# Side-chain replacements in a nanobody against a *Peptoniphilus coxii* DUF4391 protein

A surface that mixes charged and nonpolar groups poses a double problem: a binder must cover exposed hydrocarbon while supplying partners for the polar groups it takes out of water. The site considered here, on a DUF4391 domain-containing protein from *Peptoniphilus coxii*, is of this kind. A lysine-bearing loop and a neighbouring helical stretch lie alongside strands that present hydrophobic side chains.

Target sequence: MFNLPKGTEIKPPKIIYKKHIYEKFKDQFTGKKRENFDEDISRVTLTHELSERSLHLPKTEEVPAIFVAQIDLKTRDYREENIIFLSKLFGQKMLLVLAFEGKYKPALYEEKLLSGEWQGEEDIDLELRGLDLKSLWENLARAIGEIIIEEGKTLQEQIQREEEKEKLKMQIRSLEKRAQREKQSKKKLELFREIKKYKKELEEM

Starting nanobody: QVQLQESGGGLVQAGGSLRLSCAASGSTVSDYDITWYRQAPGKQREWVATMLESGRIQYASSVEGRFTLSRDNAKNTVYLQMNSLKPEDTAVYYCNLLVLLTDYWGQGTQVTVSS

Backbone model:
């Protein structure tokens, strides 16, 4: 299942019932939040445990275990906040496999939600690499998020840097659209100067 | 605080029967999936049977037709009726209840089937 070692499988797979989630976290499921969660999430099934026992890899303080859960979705257009909530559900490292209409997508949270592409069941390959559970987790995050870590940075630092770059790129695009629509020559020039400044800043990042 | 206690194990001749009990406190057994596992010395823990919260029952192929799960909600207890016992059924039997990511286990009860 998901090309994971059979020794990591939880037999039988265990349903995490939504009613128990709502009861334990009722302060977070007020107003429309419960309705939104019910609209997006059909079933949460705990399928694998990636641990020192199951993989014979040393656990670490930061990553004592990794739990794998299949998330059966009711819609392709789910709200990311619901997936982020499930990623953090128990203060454990959670590898999620989103499922919709026979397609699957891996996801995990590390500074932000990282997700792969929709694939057929047989195409899912959660290749486990690392000499301990921390490096295993980091390699999963790098693969799913397609992240290249610059020398001297942690995974978390690299993700934060990519977020800052993306925000700057979005600012540049917003200014470019404004400049295209601006009819006053002086204001248009000011926008181009600001764009040039931000593009230089992005380049130096 | 959820607690599980198994009972009903013992020594029995091949072909005999035993009924194991899993009594729960701190939770209601009908609100959760209750699973029986067994572990023989030197072997990995093996799934035996599960009663889903809905009341639907699943059995491992090695015990299907010989073992039967039932539930008594008034006693907050799940029973594993074991018939036509074989020496291969010799193990410590555990009941298990999962609340979100927390597994609750009983202490186990020994079943020994002599040939």
């Amino acid at each position: 299942m998901f090309n994971l070692p059979k020794g990591t499988e939880i037999k039988p797979p265990k349903i995490i019932y939504k009613k128990h989630i709502y009861e334990k976290f009722k302060d977070q499921f007020t107003g429309k939040k419960r309705e939104n969660f019910d609209e997006d999430i059909s079933r949460v099934t705990l399928t694998h445990e990636l641990s020192e026992r199951s993989l014979h890899l040393p656990k670490t303080e930061e990553v004592p275990a990794i739990f794998v859960a299949q998330i059966d979705l009711k819609t392709r257009d789910y709200r990311e906040e619901n997936i982020i909530f499930l990623s953090k559900l128990f203060g454990q490292k959670m590898l999620l496999v989103l499922a919709f209409e026979g397609k699957y997508k891996p996801a995990l949270y590390e500074e932000k939600l990282l997700s792969g592409e929709w694939q057929g069941e047989e195409d899912i390959d959660l290749e486990l690499r690392g000499l301990d559970l921390k490096s295993l987790w980091e390699n999963l995050a790098r693969a799913i998020g397609e992240i290249i870590i610059e020398e001297g940075k942690t995974l978390q630092e690299q993700i934060q840097r990519e977020e800052e770059k993306e925000k700057l790129k979005m600012q540049i695009r917003s200014l470019e659209k404004r400049a295209q629509r601006e009819k006053q020559s002086k204001k248009k020039l000011e926008l181009f100067r600001e764009i040039k400044k931000y593009k230089k800043e992005l380049e130096e990042m | 605080q959820v607690q599980l206690q198994e009972s009903g194990g013992g020594l029995v001749q091949a072909g005999g029967s035993l009924r194991l009990s899993c009594a729960a406190s701190g939770s209601t057994v009908s609100d959760y999936d209750i699973t029986w596992y067994r572990q023989a010395p030197g072997k990995q823990r093996e799934w035996v049977a599960t009663m889903l919260e809905s009341g639907r029952i699943q059995y491992a192929s090695s015990v299907e037709g010989r073992f039967t799960l039932s539930r008594d909600n008034a006693k907050n207890t799940v029973y594993l009726q074991m018939n036509s016992l074989k020496p291969e059924d010799t193990a410590v039997y555990y009941c298990n209840l999962l609340v979100l990511l927390t597994d609750y286990w009983g202490q186990g009860t020994q079943v020994t089937v002599s040939s």

Residues are numbered sequentially along each chain, without an antibody numbering scheme. All structures and binding outcomes are computational predictions, and none has been checked by experiment.

In the starting model, the binder's CDR1 and CDR2 meet target Tyr17, Lys19 and His20, while framework Tyr37 and Trp47 lie against target Pro12. Binder Tyr37, Asn96 and Asp103 make polar contacts with target Lys14, and the CDR3 leucines supply nonpolar packing. Each design is built on, and compared with, the best so far, termed the incumbent.

## p.Leu100Tyr

The predicted affinity conferred by p.Leu100Tyr trails that of the incumbent by a wide margin. In CDR3, leucine packs against target His20, Ile21, Lys24 and Phe90. Tyrosine retains His20 and hydrogen-bonds to target Glu23, but leaves the others. Neighbouring binder Leu101 also shifts, gaining target Ile16 and losing Leu46 and Gln92. The larger, polar-tipped ring apparently cannot occupy the leucine's recess, and the starting design is kept.

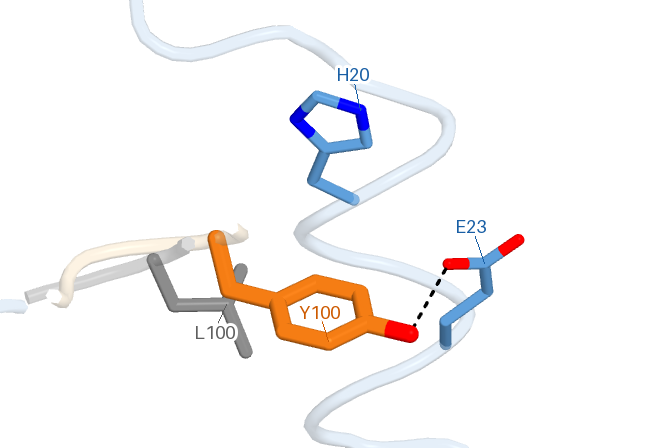
The p.Leu100Tyr replacement near target His20 and Glu23, with the old binder laid onto the new pose; in close-ups the old side chain is gray, the new one orange and target residues blue. These views use one predicted model apiece and draw its polar contacts as dashes; the discussion ignores those that don't recur across predictions.

## p.Tyr32Phe and p.Asp33His

Modelled engagement of the target by the p.Tyr32Phe and p.Asp33His variant wanes sharply. In the incumbent's CDR1, Tyr32 rests on target His20, while Asp33 packs against and hydrogen-bonds to target Tyr17. The variant yields no reliable bound arrangement and is discarded. Exchanging the carboxylate for an imidazole could disrupt that bond, but its effect cannot be separated from the loss of the tyrosine hydroxyl.

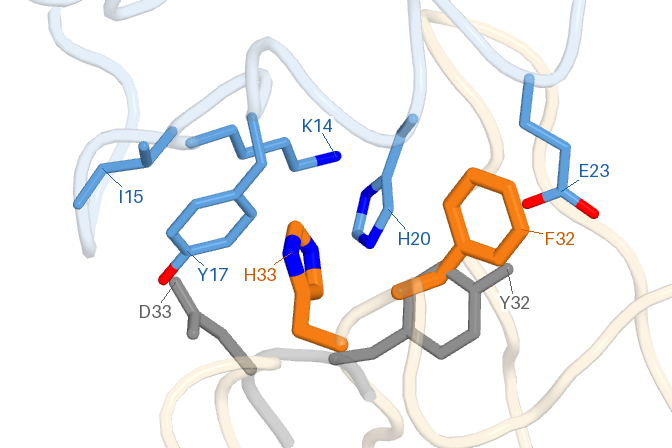
The p.Tyr32Phe and p.Asp33His replacements, with target Lys14, Ile15, Tyr17, His20 and Glu23.

## p.Glu53Ile

After p.Glu53Ile, the binder is predicted to bind tighter. The CDR2 glutamate packs on target Tyr17 and forms a salt bridge with target Lys19; isoleucine keeps only the packing. An exposed ion pair often contributes little because water solvates both partners well, so a nonpolar neighbour for the aromatic ring may be worth more. This design becomes the incumbent.

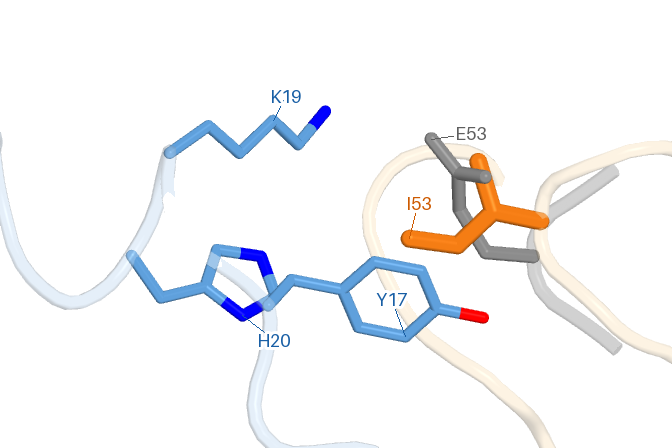
The p.Glu53Ile replacement beside target Tyr17, Lys19 and His20.

## p.Leu52Tyr

Once the p.Leu52Tyr variant is considered, binding is expected to stay roughly level with the incumbent. Leucine and tyrosine alike only graze target Tyr17 from this CDR2 position, so the added ring finds little to cover. Leucine is retained.

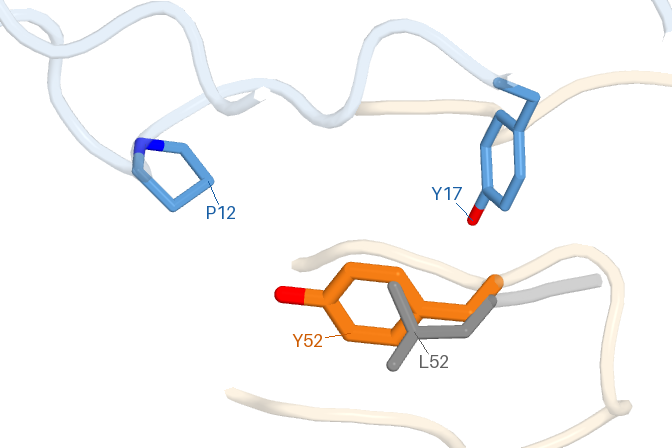
The p.Leu52Tyr replacement, with target Pro12 and Tyr17.

## p.Leu101Met

After p.Leu101Met, the computed affinity is about the same. The CDR3 leucine contacts target Leu46, Phe90 and Gln92. Methionine keeps Leu46 and Phe90, gives up Gln92, and reaches target Phe67 and Met94. The flexible chain seems to trade one adequate fit in this hydrophobic patch for another, and the incumbent stands.

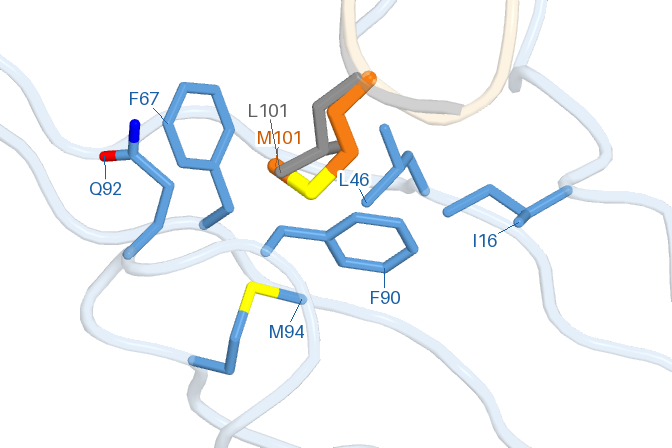
The p.Leu101Met replacement among target Ile16, Leu46, Phe67, Phe90, Gln92 and Met94.

## p.Asp31Tyr and p.Thr35Asn

The predicted affinity conferred by p.Asp31Tyr with p.Thr35Asn falls far short of the incumbent's. In the incumbent, binder Asp31 now forms a salt bridge with target Lys19, besides its backbone hydrogen bond to target His20. Binder Thr35 only brushes target Lys14. The variant cannot be placed on the target with confidence and is dropped. Loss of the charge, or disturbance of the nanobody's own packing around Thr35, could be responsible.

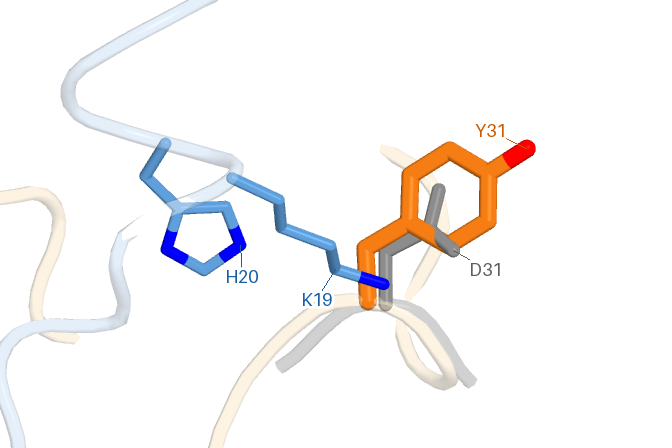
The p.Asp31Tyr replacement near target Lys19 and His20.

## p.Asp31His and p.Thr35Pro

With p.Asp31His and p.Thr35Pro, modelled engagement again collapses, leaving no dependable pose. Histidine cannot reproduce the aspartate's ion pair with target Lys19, and proline removes a backbone hydrogen-bond donor where the binder's CDR1 runs into a strand. Because both positions change together again, neither can be singled out. The incumbent is unchanged.

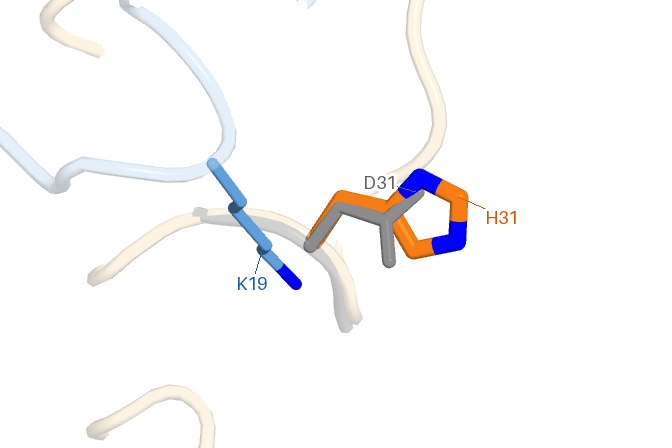
The p.Asp31His replacement near target Lys19.

## p.Arg56Ser

After p.Arg56Ser, the binder likely binds much as before, according to the model. Neither side chain at this CDR2 position makes lasting contact with the target, which is consistent with the removal of a positive charge having little effect. The replacement is not carried forward.

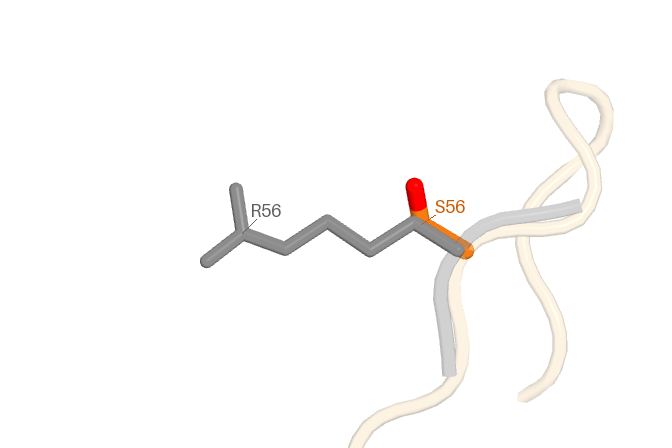
The p.Arg56Ser replacement, with no target residue close enough to be drawn.

## p.Asp33Met

With p.Asp33Met, binding is expected to decrease steeply relative to the incumbent. Methionine offers no good substitute for the aspartate's hydrogen bond to target Tyr17, and no credible complex emerges. This design isolates binder position 33 and, in agreement with the earlier histidine variant, suggests that a short, charged acceptor is needed here. Aspartate stays.

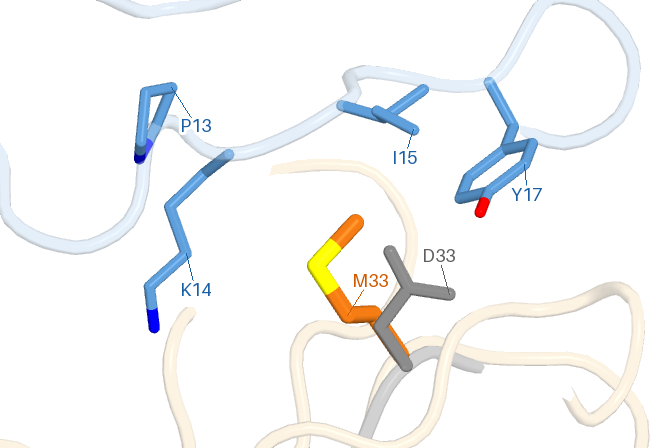
The p.Asp33Met variant laid onto the earlier design's pose, with target Pro13, Lys14, Ile15 and Tyr17.

## p.Leu98Phe and p.Val99Tyr

After p.Leu98Phe and p.Val99Tyr, the predicted affinity is higher. Binder Leu98 packs only on target Lys14, whereas phenylalanine extends to Ile15, Ile16 and Leu46 as well. Binder Val99 has no stable contact, but tyrosine lies against target His20. Binder Leu101 additionally picks up target Phe67.

Both CDR3 rings cover more target surface, which plausibly explains the gain, although their separate contributions are unknown. The pair joins Ile53 in the new incumbent.

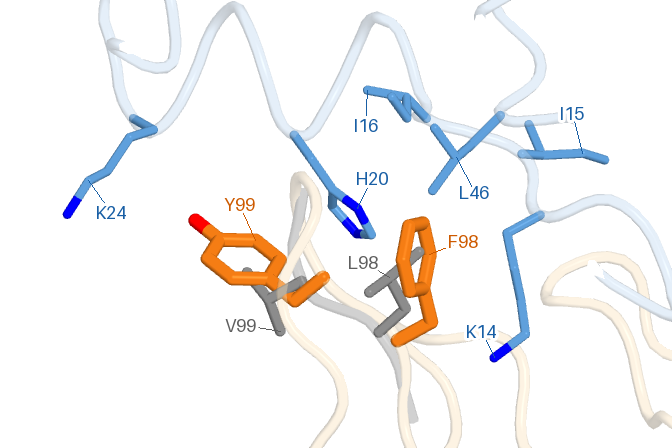
The p.Leu98Phe and p.Val99Tyr replacements, with target Lys14, Ile15, Ile16, His20, Lys24 and Leu46.

## p.Thr28Lys and p.Leu101Met

The computed affinity conferred by p.Thr28Lys with p.Leu101Met roughly equals that of the incumbent. Binder position 28, in CDR1, makes no persistent contact as either residue. Binder Leu101 by now touches target Ile16, Leu46, Phe67, Phe90, Gln92 and Met94, and methionine preserves all but Leu46. The two aliphatic chains again appear interchangeable, and neither replacement is adopted.

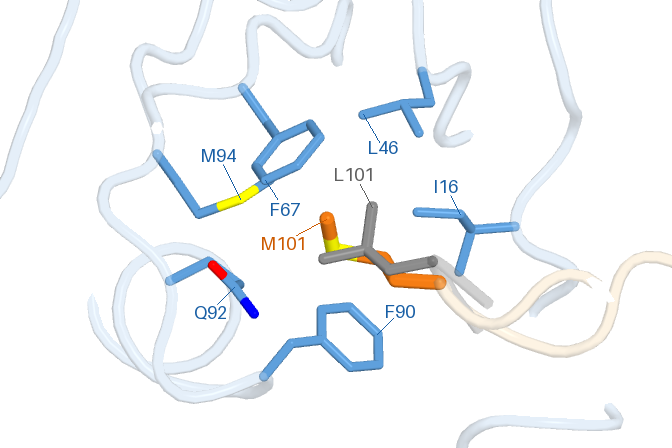
The p.Leu101Met replacement, with target Ile16, Leu46, Phe67, Phe90, Gln92 and Met94.

## p.Asp31Tyr and p.Phe98Trp

Predicted engagement by the p.Asp31Tyr and p.Phe98Trp variant wanes. Binder Tyr31 keeps the backbone bond to target His20 and adds packing on Lys19, His20 and Glu23; both it and binder Tyr99 hydrogen-bond to that glutamate. Tryptophan, however, holds target Lys14 and Leu46 while losing Ile15 and Ile16. Binder Tyr32 leaves target His20, and binder Leu101 leaves target Phe67 and Gln92.

The indole may be too bulky, with new polar contacts failing to repay the lost packing, but the two replacements are confounded. Both are set aside. Tyr31 is at least compatible with a bound pose in this background.

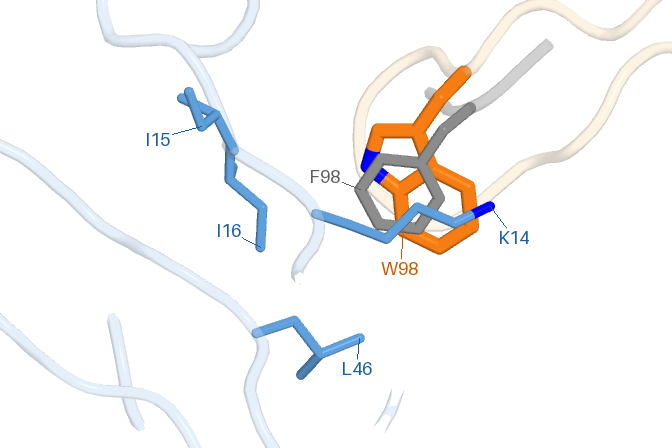
The p.Phe98Trp replacement beside target Lys14, Ile15, Ile16 and Leu46.

## p.Leu101Phe

After p.Leu101Phe, the binder is predicted to bind far more loosely. The ring retains target Ile16, Leu46, Phe90 and Met94 but loses Phe67 and Gln92. Further away, binder Trp47 gains target Lys11, while binder Asp31 and Tyr32 both lose target His20. Since leucine and methionine are both tolerated, the rigid ring probably fits the patch poorly and displaces the binder. Leucine remains.

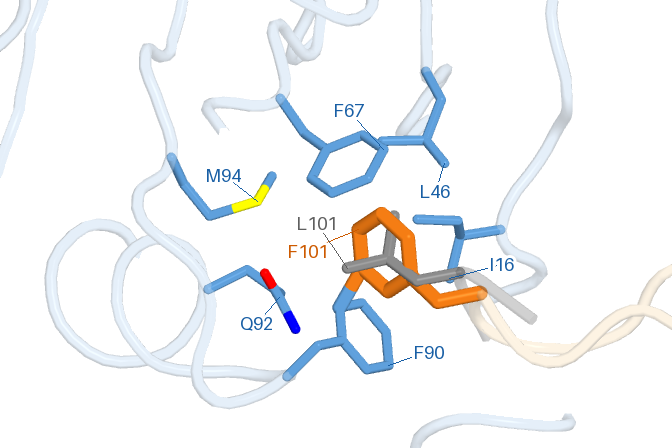
The p.Leu101Phe replacement among target Ile16, Leu46, Phe67, Phe90, Gln92 and Met94.

## p.Leu52Ile and p.Tyr99Ser

With p.Leu52Ile and p.Tyr99Ser, binding is expected to drop far below that of the incumbent. Isoleucine, like leucine, scarcely reaches target Tyr17, while serine reduces the tyrosine's packing on target His20 to a glancing contact. Binder Tyr37 and Asn96 lose their hydrogen bonds to target Lys14, and binder Phe98 loses target Ile16. Removal of the ring may unsettle CDR3, although an effect of the β-branched isoleucine cannot be excluded. The pair is not kept.

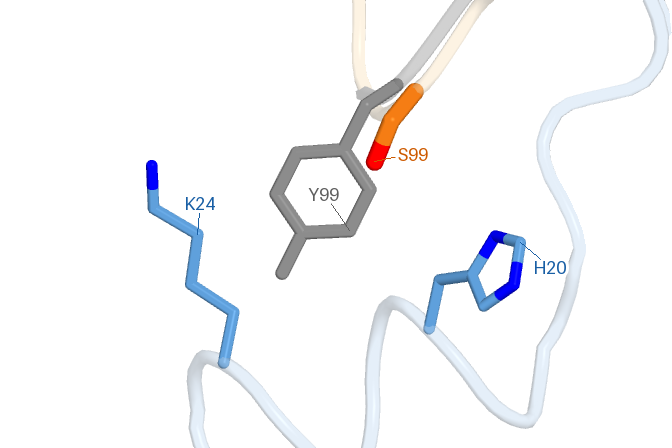
The p.Tyr99Ser replacement near target His20 and Lys24.

## p.Phe98Met

After p.Phe98Met, the modelled affinity is much lower. Phenylalanine spans target Lys14, Ile15, Ile16 and Leu46, whereas the methionine variant has no trustworthy pose. Reduced size alone is an incomplete explanation, because leucine supported a pose in earlier designs. The flexible, unbranched chain may brace the loop less well, and phenylalanine is retained.

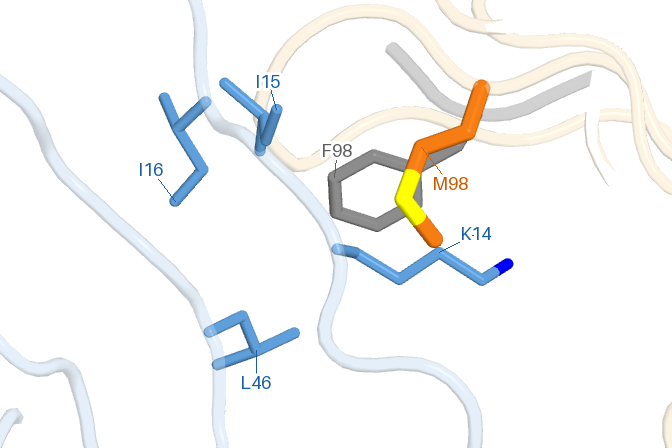
The p.Phe98Met variant laid onto the earlier design's pose, with target Lys14, Ile15, Ile16 and Leu46.

## The resulting design and what the target favors

The best design overall carries p.Glu53Ile, p.Leu98Phe and p.Val99Tyr. It is predicted to bind far better than the starting nanobody, with a confidently modelled interface.

Final sequence: QVQLQESGGGLVQAGGSLRLSCAASGSTVSDYDITWYRQAPGKQREWVATMLISGRIQYASSVEGRFTLSRDNAKNTVYLQMNSLKPEDTAVYYCNLFYLLTDYWGQGTQVTVSS

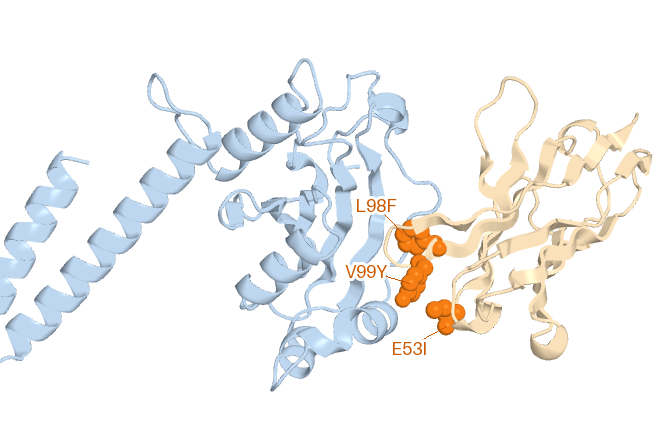
The whole final complex, with the target pale blue, the binder pale orange and side chains that differ from the start as orange spheres.

The predictions favor a closely fitted hydrophobic CDR3. The preferred arrangement pairs binder Phe98, across target Lys14 to Ile16 and Leu46, with binder Tyr99 on target His20. Binder position 100 suits leucine, against target Ile21 and Phe90, and position 101 accepts leucine or methionine in the patch around target Phe67, Phe90 and Met94.

Around this core, the models favor binder Asp33 and nonpolar Ile53 at target Tyr17. They also retain binder Tyr37, Asn96 and Asp103 as polar partners for target Lys14, and Asp31 and Tyr32 at target His20, though none of these is varied alone. Binder positions 28, 52 and 56 offer no predicted gain from the replacements tried.

The predictions disfavor the aromatic residues tried at binder positions 100 and 101, methionine at 33 or 98, and, less certainly, tryptophan at 98, serine at 99 and changes to Thr35. In these models, additional bulk or hydrogen bonds are no advantage when existing packing is lost to make room for them.